# Editing a minibinder against a Gemella DUF1934 protein

The target is a DUF1934 domain-containing protein from Gemella.

Target sequence: MDSKIKITTYVDSEKIHEESYLGSFLEQTSSEKISYSDKNNKKIKIFIDKIKESVSIEKDDSKMYLAYTKTSNDYSTQYGQMKLETQLVNISKKTKNNLTLYEIVYNIHFGSNDKQKNKLKILVKNI

Starting minibinder: MTEAERKELIPATLAYWLAEERETKAAFEAHPGDESIRRNFESAEEEANKASKAYFRSEGPMLGN

Folding the sequences together gives this model.
Amino acid sequence: MDSKIKITTYVDSEKIHEESYLGSFLEQTSSEKISYSDKNNKKIKIFIDKIKESVSIEKDDSKMYLAYTKTSNDYSTQYGQMKLETQLVNISKKTKNNLTLYEIVYNIHFGSNDKQKNKLKILVKNI
Amino acid sequence: MTEAERKELIPATLAYWLAEERETKAAFEAHPGDESIRRNFESAEEEANKASKAYFRSEGPMLGN
């Protein structure tokens, strides 16, 4: 289904990115899938697994997996690969009319005592 | 520090420490009993973590700029 998708990203409570895209939203019983191309033509796929309570984000060939169990991820940039240790804190979903709002809160861990709190808001408007 | 200087310094610092972490990790894996080599790797790993955190604070992980 064609959708307008607004992505808002917060790092340590500061909004660092907000952008809207045309894409698709597929809502199934056990999972939900959001797809779009960003303004650099990178293919984005967001998979929300309602059974495992997890979120998978793909950006071209890079993946980040968010689960309530701490997870190690390899993250590629043009400057090299980083190892991300991620942990999901909360997923919420609110639906009203043709709008669906996801809020996904997760931590990225840097060593044993250092972490960064992240929030991803996804607003889907079915067209 | 200006916004332009910060935008250039953060990715340069990340690129430097990611390379250092790779090189020192390879040295450590080749010589796992050498304490000096181990400390070099652990120091580079710590600096790479700091640079990664600064990068994500600036650019956002995955779905940022």
């Amino acid at each position: 289904m064609d959708s307008k998708i607004k992505i808002t990203t917060y790092v340590d409570s500061e909004k660092i990115h907000e952008e809207s895209y045309l894409g698709s939203f597929l809502e199934q019983t056990s999972s939900e899938k959001i797809s779009y191309s960003d303004k650099n033509n990178k293919k984005i796929k967001i998979f929300i697994d309602k059974i495992k309570e997890s979120v998978s984000i793909e950006k071209d060939d890079s993946k980040m997996y968010l689960a309530y169990t701490k997870t190690s991820n390899d993250y590629s940039t043009q400057y090299g690969q980083m190892k991300l240790e991620t942990q999901l804190v909360n997923i919420s979903k609110k639906t009203k009319n043709n709008l669906t709002l996801y809020e996904i809160v997760y931590n990225i861990h840097f060593g044993s005592n250092d972490k960064q709190k992240n929030k991803l808001k996804i607003l889907v408007k079915n067209i | 520090m200006t916004e332009a200087e910060r935008k250039e310094l953060i990715p340069a610092t990340l690129a430097y420490w990611l390379a250092e972490e790779r090189e020192t990790k390879a040295a450590f894996e080749a010589h796992p009993g050498d304490e000096s080599i181990r400390r070099n790797f652990e120091s580079a790993e710590e600096e790479a973590n700091k640079a990664s955190k600064a990068y994500f604070r600036s650019e956002g992980p995955m779905l940022g700029n």

All structures and binding effects here are computed predictions, not measurements.

## Round 1: M62I

Is M62I expected to keep, gain or lose binding relative to the template, meaning the best design so far?

Result: Likely to keep it.

Met62, in the binder's tail loop, lies along target Ile57, Lys59, Met64 and Tyr75, with backbone hydrogen bonds to Lys59 and Tyr75. With isoleucine, the binder shifts and the residue trades those bonds for a hydrophobic seat on target Ile46, Ile57 and Leu120. The exchange seems even, and the starting design remains the template.

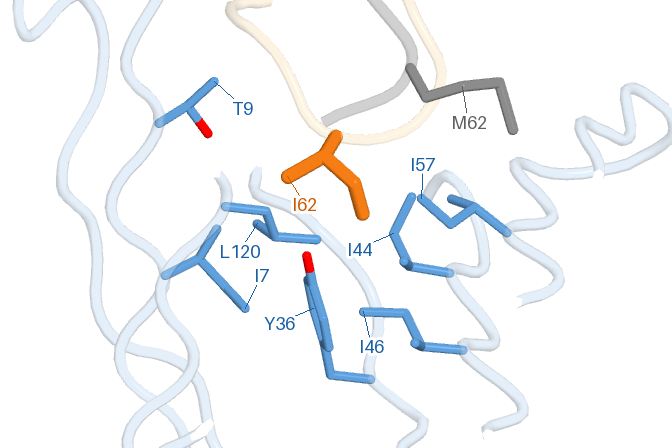
M62I near target Ile46, Ile57 and Leu120, with the old side chain in gray, the new one in orange and target residues in blue. The close-ups each come from a single predicted structure, whose polar contacts are dashed; the description keeps to bonds found in a majority of the models.

## Round 2: K53W+G64Y

Does K53W+G64Y damage the interface?

Result: No, binding likely holds.

Lys53, on the binder's second helix, touches target Phe110 and forms a salt bridge with Asp114. Tryptophan keeps the Phe110 contact but has no charge, and binder Arg57 takes over the bridge. In the tail, Tyr64 rests against target Ile16 and His17, where glycine only grazed His17. The added bulk brings no clear gain, and neither edit is kept.

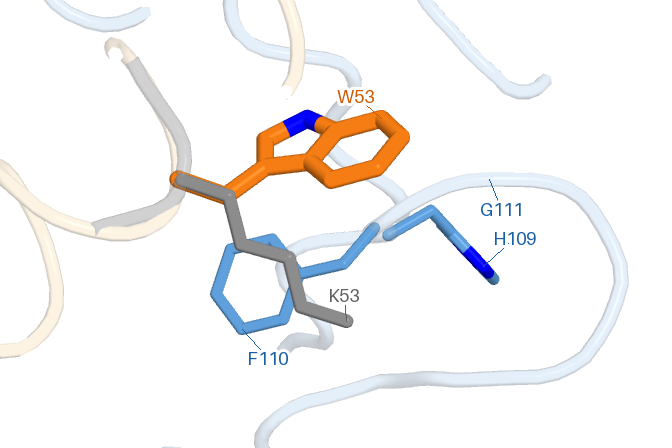
K53W near target His109, Phe110 and Gly111, with the old binder laid onto the new pose.

## Round 3: N49I+F56Q+R57I+E59Q

Is N49I+F56Q+R57I+E59Q predicted to improve on the template?

Result: No, it is a large step backward.

In the template's second helix, Asn49 touches target Phe110, Phe56 sits among Tyr75, Met82, Leu84, Ile108 and Phe110, Arg57 pairs with Glu14, and Glu59 skims Ile16. The variant cannot be placed reliably on the target, so its contacts are unknown. Putting polar glutamine in a hydrophobic patch and removing a salt bridge are plausible causes, though neither is isolated. The edits are dropped.

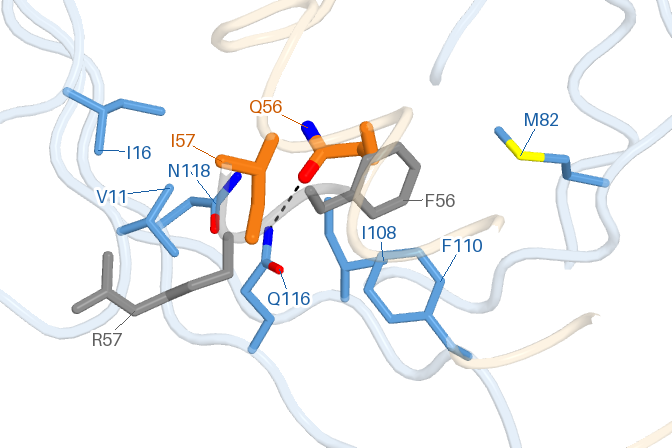
F56Q and R57I, with target residues including Val11, Met82, Ile108 and Phe110.

## Round 4: K53W

How does K53W alone stack up against the template on binding?

Result: Roughly level, by prediction.

Binder Trp53 retains lysine's contact with target Phe110 and its backbone hydrogen bond to Gln116, but gives up the Asp114 salt bridge. Another bridge appears between binder Glu45 and target Lys83, which may compensate. The charge at binder position 53 looks dispensable, and the template is unchanged.

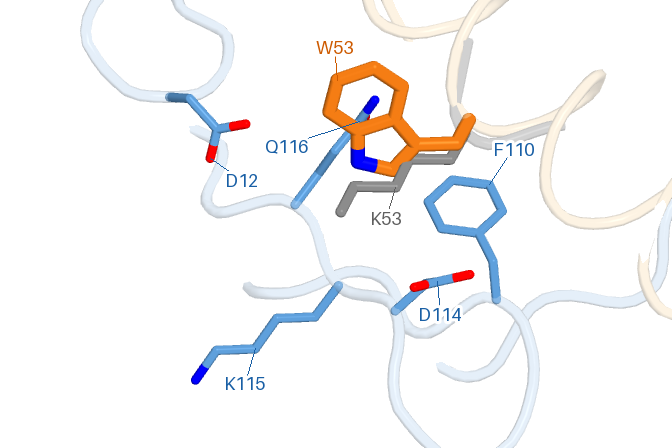
K53W beside target Phe110, Asp114 and Gln116.

## Round 5: F56M+M62I

Would F56M+M62I bind any differently from the template?

Result: No, predicted binding is essentially the same.

Binder Met56 covers most of phenylalanine's patch, keeping target Tyr75, Met82, Leu84 and Phe110 while losing Ile108. Binder Ile62 again moves to target Ile46, Ile57 and Leu120. A flexible hydrophobic side chain can apparently stand in for the ring at position 56, but the pair is not adopted.

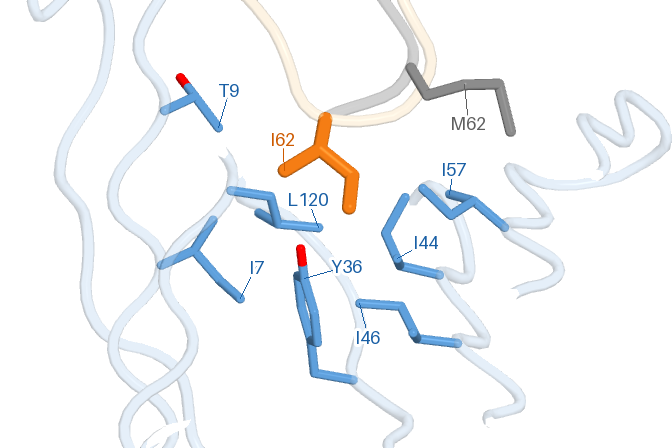
M62I among target Thr9, Ile46, Ile57 and Leu120.

## Round 6: S58I

With S58I, is binding tightened or loosened?

Result: Seemingly neither, as modelled.

Ser58, late in the binder's second helix, only brushes target Ile16, and isoleucine finds no lasting partner. Some neighboring contacts rearrange, but a larger hydrophobic side chain presumably offers little with nothing to bury itself against. Serine stays.

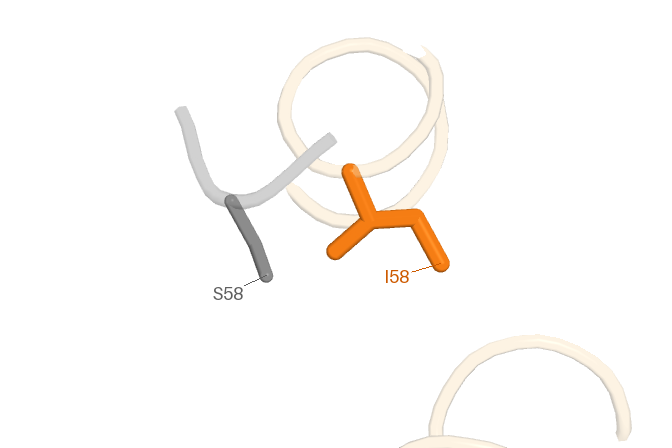
S58I, with no target residue close enough to be drawn.

## Round 7: P11K

Should we expect P11K to keep, gain or lose binding?

Result: Likely to gain binding.

Position 11 is in the binder's first helix. Both proline and lysine lean on target Tyr79, so the contacts do not explain the gain. Proline lacks the backbone NH used in helical hydrogen bonding, and replacing it may steady the helix. P11K joins the template.

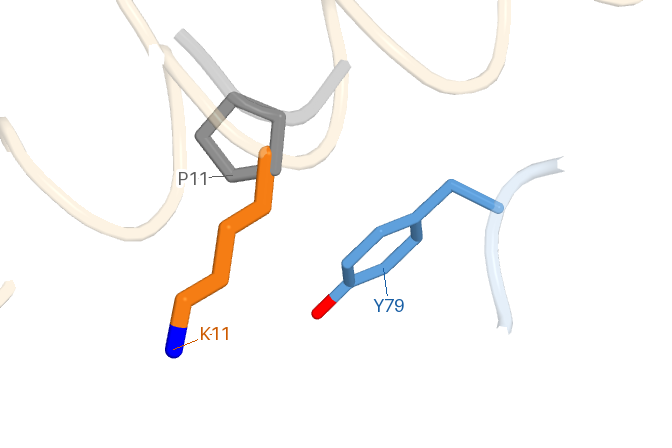
P11K next to target Tyr79.

## Round 8: Y55Q

Does Y55Q harm the interface?

Result: Yes, binding likely suffers.

Tyr55, on the binder's second helix, lies against target Tyr79 and Met82. Glutamine makes no stable contact with the target, and binder Gly64 also loses a backbone hydrogen bond to target His17. A broad ring probably suits these aromatic and sulfur-bearing neighbors better than a polar amide does. Tyrosine stays.

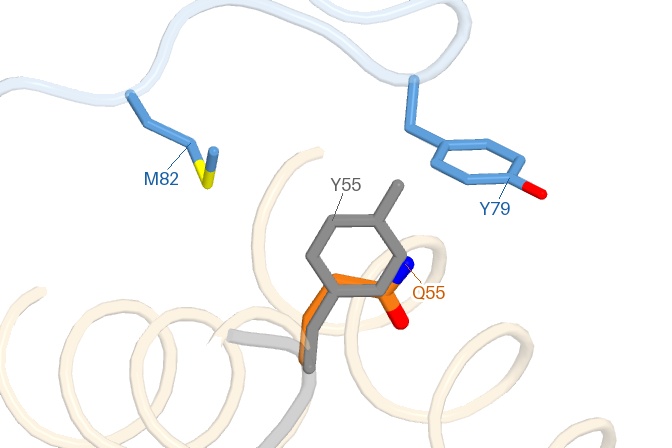
Y55Q with target Tyr79 and Met82.

## Round 9: F56M+P61G

Is F56M+P61G predicted to be an improvement on the template?

Result: Yes, an improvement.

Binder Met56 again holds phenylalanine's hydrophobic patch apart from target Ile108. In the tail, Pro61 also touched Ile108, whereas glycine just skims target Val11, Tyr106 and Asn118. Binder Tyr55 gains contact with target Thr77, and binder Glu59 forms a salt bridge with target Lys59.

A more flexible tail may let the interface settle, but neither edit is tested alone, so the credit belongs to the pair. Both are carried forward.

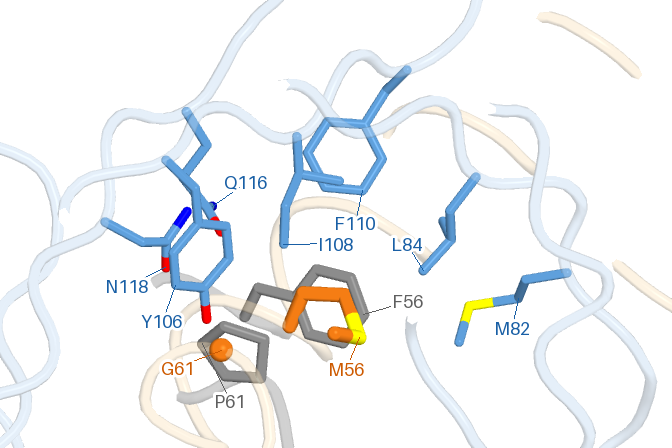
F56M and P61G with target Met82, Leu84, Tyr106, Ile108 and Phe110.

## Round 10: A15K+N49Y+S52I+M62L

How does A15K+N49Y+S52I+M62L compare with the template on binding?

Result: Ahead of it, according to the prediction.

On the binder's second helix, Asn49 reached only target Phe110. Tyrosine adds Met82, Leu84 and Gly111, and hydrogen bonds to the Lys83 backbone. Binder Ile52 keeps serine's contacts with target Met82 and Phe110 and extends to Tyr75 and Leu84.

In the first helix, Lys15 touches target Tyr79 as alanine did. In the tail, Leu62 keeps target Met64 and Tyr75 and adds Tyr106, but loses methionine's other contacts, including the backbone bond to Lys59. Fuller coverage of the hydrophobic patch is a reasonable explanation, though no single edit can claim the gain. All four enter the template.

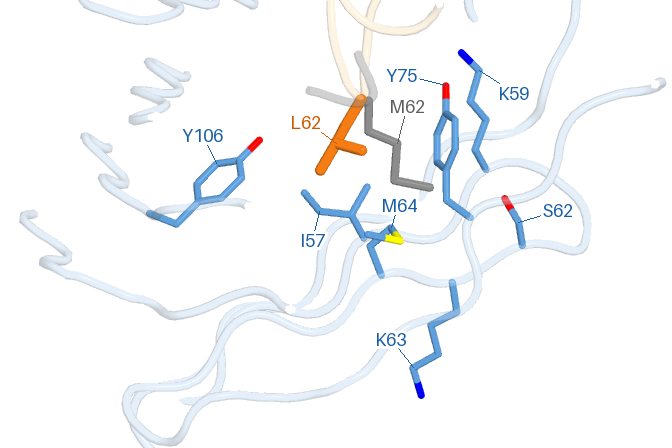
M62L near target Lys59, Met64, Tyr75 and Tyr106.

## Round 11: L18Y

Would L18Y change how strongly the binder holds the target?

Result: Yes, it is expected to bind more weakly.

Leu18, in the binder's first helix, fits against target Tyr79, Gly80 and Met82. Tyrosine stays beside Tyr79 and Gly80 but exchanges Met82 for polar Gln81. The ring may be too bulky to reproduce leucine's hydrophobic fit, and the edit is discarded.

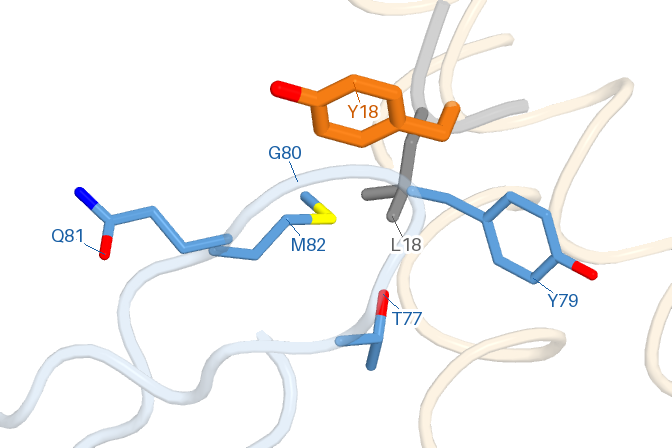
L18Y alongside target Tyr79, Gly80, Gln81 and Met82.

## Round 12: E21R+A48I

Does E21R+A48I tighten or loosen binding?

Result: Loosened, and greatly, by the look of the prediction.

Binder Glu21, on the first helix, and Ala48, on the second, both touch target Met82. Arginine leaves it to hydrogen bond with the target's Gln81 backbone, while isoleucine stays in contact. Binder Tyr49 and Asn65 lose their bonds to the backbones of target Lys83 and Lys39, respectively. Larger side chains may crowd this area, and neither is kept.

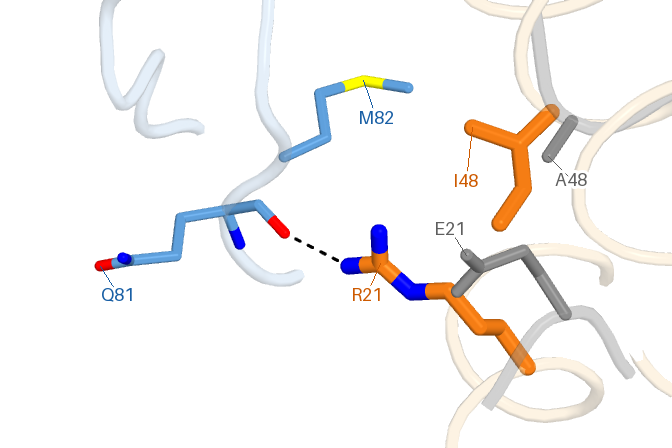
E21R and A48I around target Gln81 and Met82.

## Round 13: A48I

Is A48I alone expected to keep, gain or lose binding?

Result: Likely to lose binding.

Binder Ala48 touches target Met82, but here isoleucine has no consistent contact. The first helix is affected too: Leu14 leaves target Thr77 and Tyr79 for Met82. A bulky, branched residue may disturb how the helices sit together. The loss is milder than in round 12, suggesting that E21R adds harm in that pairing. Alanine stays.

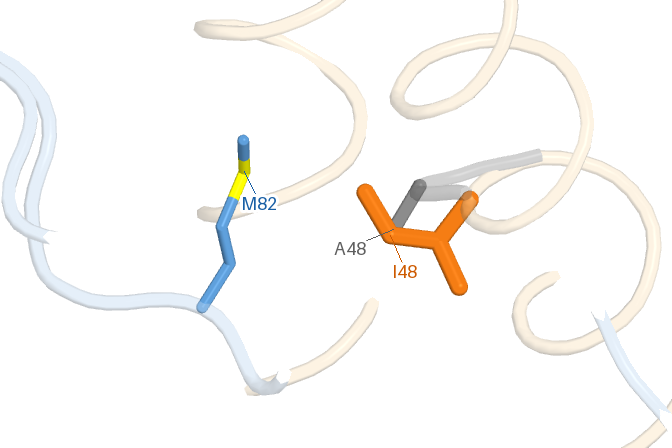
A48I with target Met82.

## Round 14: L14R+E45P+R57K+L63I

Is the interface damaged by L14R+E45P+R57K+L63I?

Result: Yes, binding likely suffers badly.

Binder Leu14 rests on target Thr77 and Tyr79, whereas arginine moves to Gly80 and Gln81, bonding to the latter's backbone. The binder shifts, and its Lys11, Lys15 and Leu18 all lose target Tyr79. Binder Pro45 gives up glutamate's faint contact with target Met82 and may strain the second helix.

Binder Lys57 preserves the salt bridge to target Glu14. In the tail, Ile63 keeps target Ile57 and Leu120 but swaps Ile7 and Ile44 for Ile46. The lost packing around Tyr79 may matter most, though the blame cannot be assigned to one edit. The template stands.

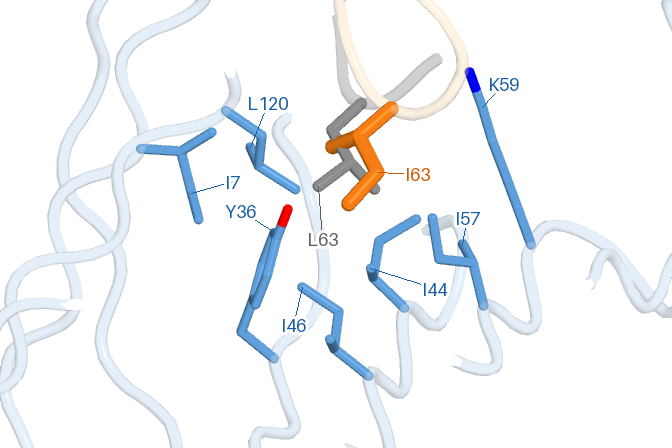
L63I among target Ile7, Ile44, Ile46, Ile57 and Leu120.

## Round 15: K11G

Is K11G predicted to improve on the template?

Result: No, the two are roughly equal.

Binder Lys11 lies against target Tyr79, which glycine hardly reaches. Since this costs little, the gain in round 7 probably comes from removing proline rather than from anything special about lysine. The template keeps Lys11.

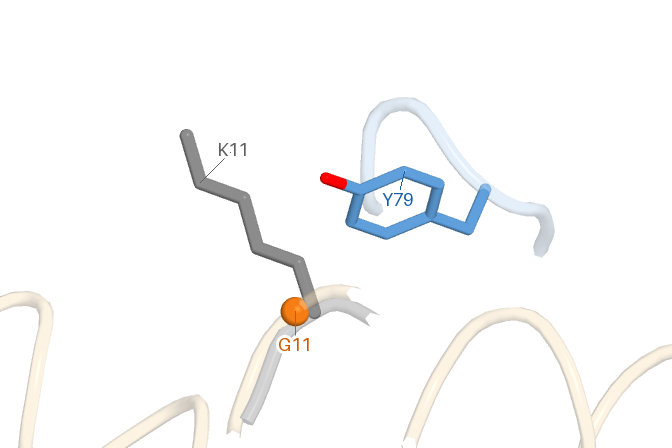
K11G beside target Tyr79.

## Round 16: E21Y

Where does E21Y stand against the template on binding?

Result: Roughly level, as computed.

Glutamate and tyrosine at binder position 21 both touch target Met82, and other contacts are unchanged. The position seems not to need a negative charge, and it tolerates a large ring. Any harm from arginine in round 12 is therefore unlikely to reflect size alone. Glutamate stays.

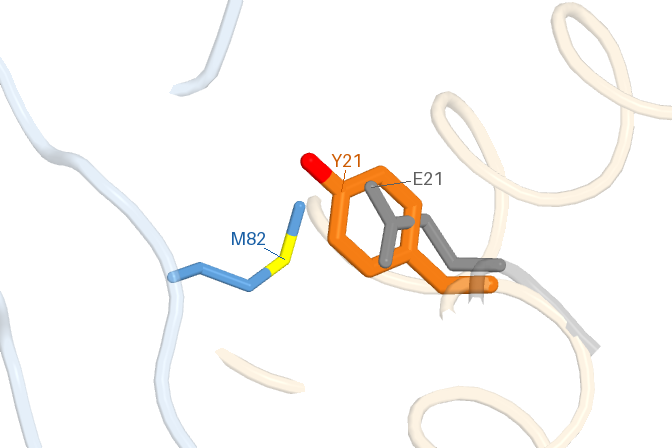
E21Y next to target Met82.

## Round 17: Y49W+G64Q

Would Y49W+G64Q bind any differently from the template?

Result: Yes, far more weakly, by prediction.

Binder Trp49 keeps target Met82, Phe110 and Gly111, but loses tyrosine's contact with Leu84 and its hydrogen bond to the Lys83 backbone. Binder Gln64 touches target Lys59 without glycine's backbone bond, and neighboring Asn65 loses its bond to target Lys39. The missing hydroxyl, a disturbed tail or both could be responsible. Neither edit is kept.

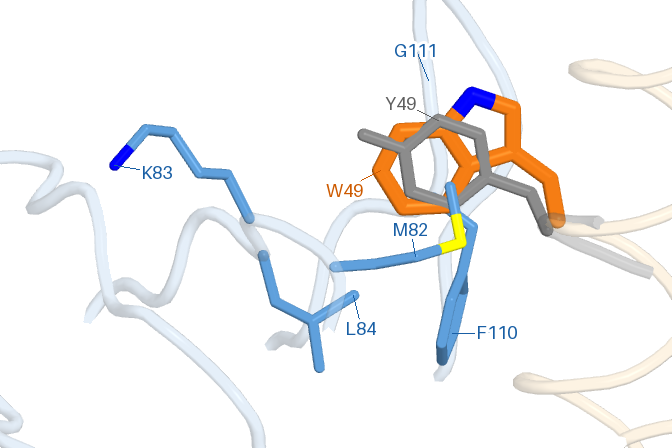
Y49W with target Met82, Lys83, Leu84, Phe110 and Gly111.

## What this target wants from a binder

The best design is the template from round 10, carrying P11K+A15K+N49Y+S52I+F56M+P61G+M62L. It is predicted to bind far better than the start, with a confidently modelled interface.

Final sequence: MTEAERKELIKATLKYWLAEERETKAAFEAHPGDESIRRNFESAEEEAYKAIKAYMRSEGGLLGN

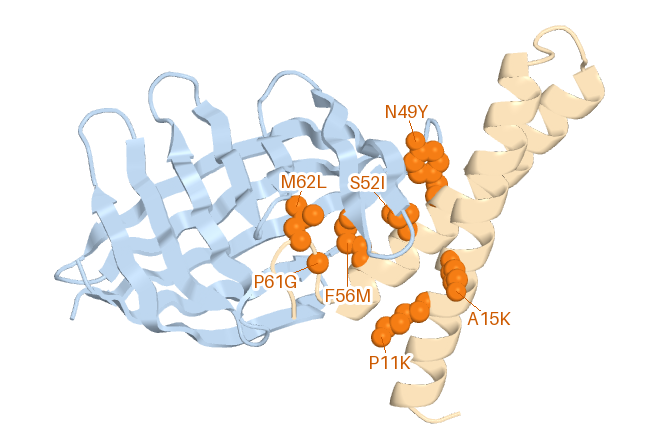
The final complex, with the target in pale blue, the binder in pale orange and side chains that differ from the start as orange spheres.

The predictions favor broad hydrophobic coverage of target Tyr75, Met82, Leu84, Ile108 and Phe110. Binder Tyr49, Ile52 and Met56 provide it, with the tyrosine also bonding to the target backbone. Beside them, the binder does better with an aromatic ring at 55 and a small residue at 48.

On the first helix, the favored design surrounds target Tyr79 with Leu14, Lys15 and Leu18. Its tail sets Leu62 against target Met64, Tyr75 and Tyr106, and Leu63 against Ile7, Ile44, Ile57 and Leu120, with a glycine on either side of the pair. Binder Arg57 and Lys53 pair with target Glu14 and Asp114, though the latter bridge appears replaceable.

The predictions argue against proline at binder position 11, tyrosine at 18, isoleucine at 48 and glutamine at 55. Arginine at 14 or 21, proline at 45, tryptophan at 49 and glutamine at 56 or 64 also deserve caution, although each fares poorly only in the company of other edits and is never tried alone.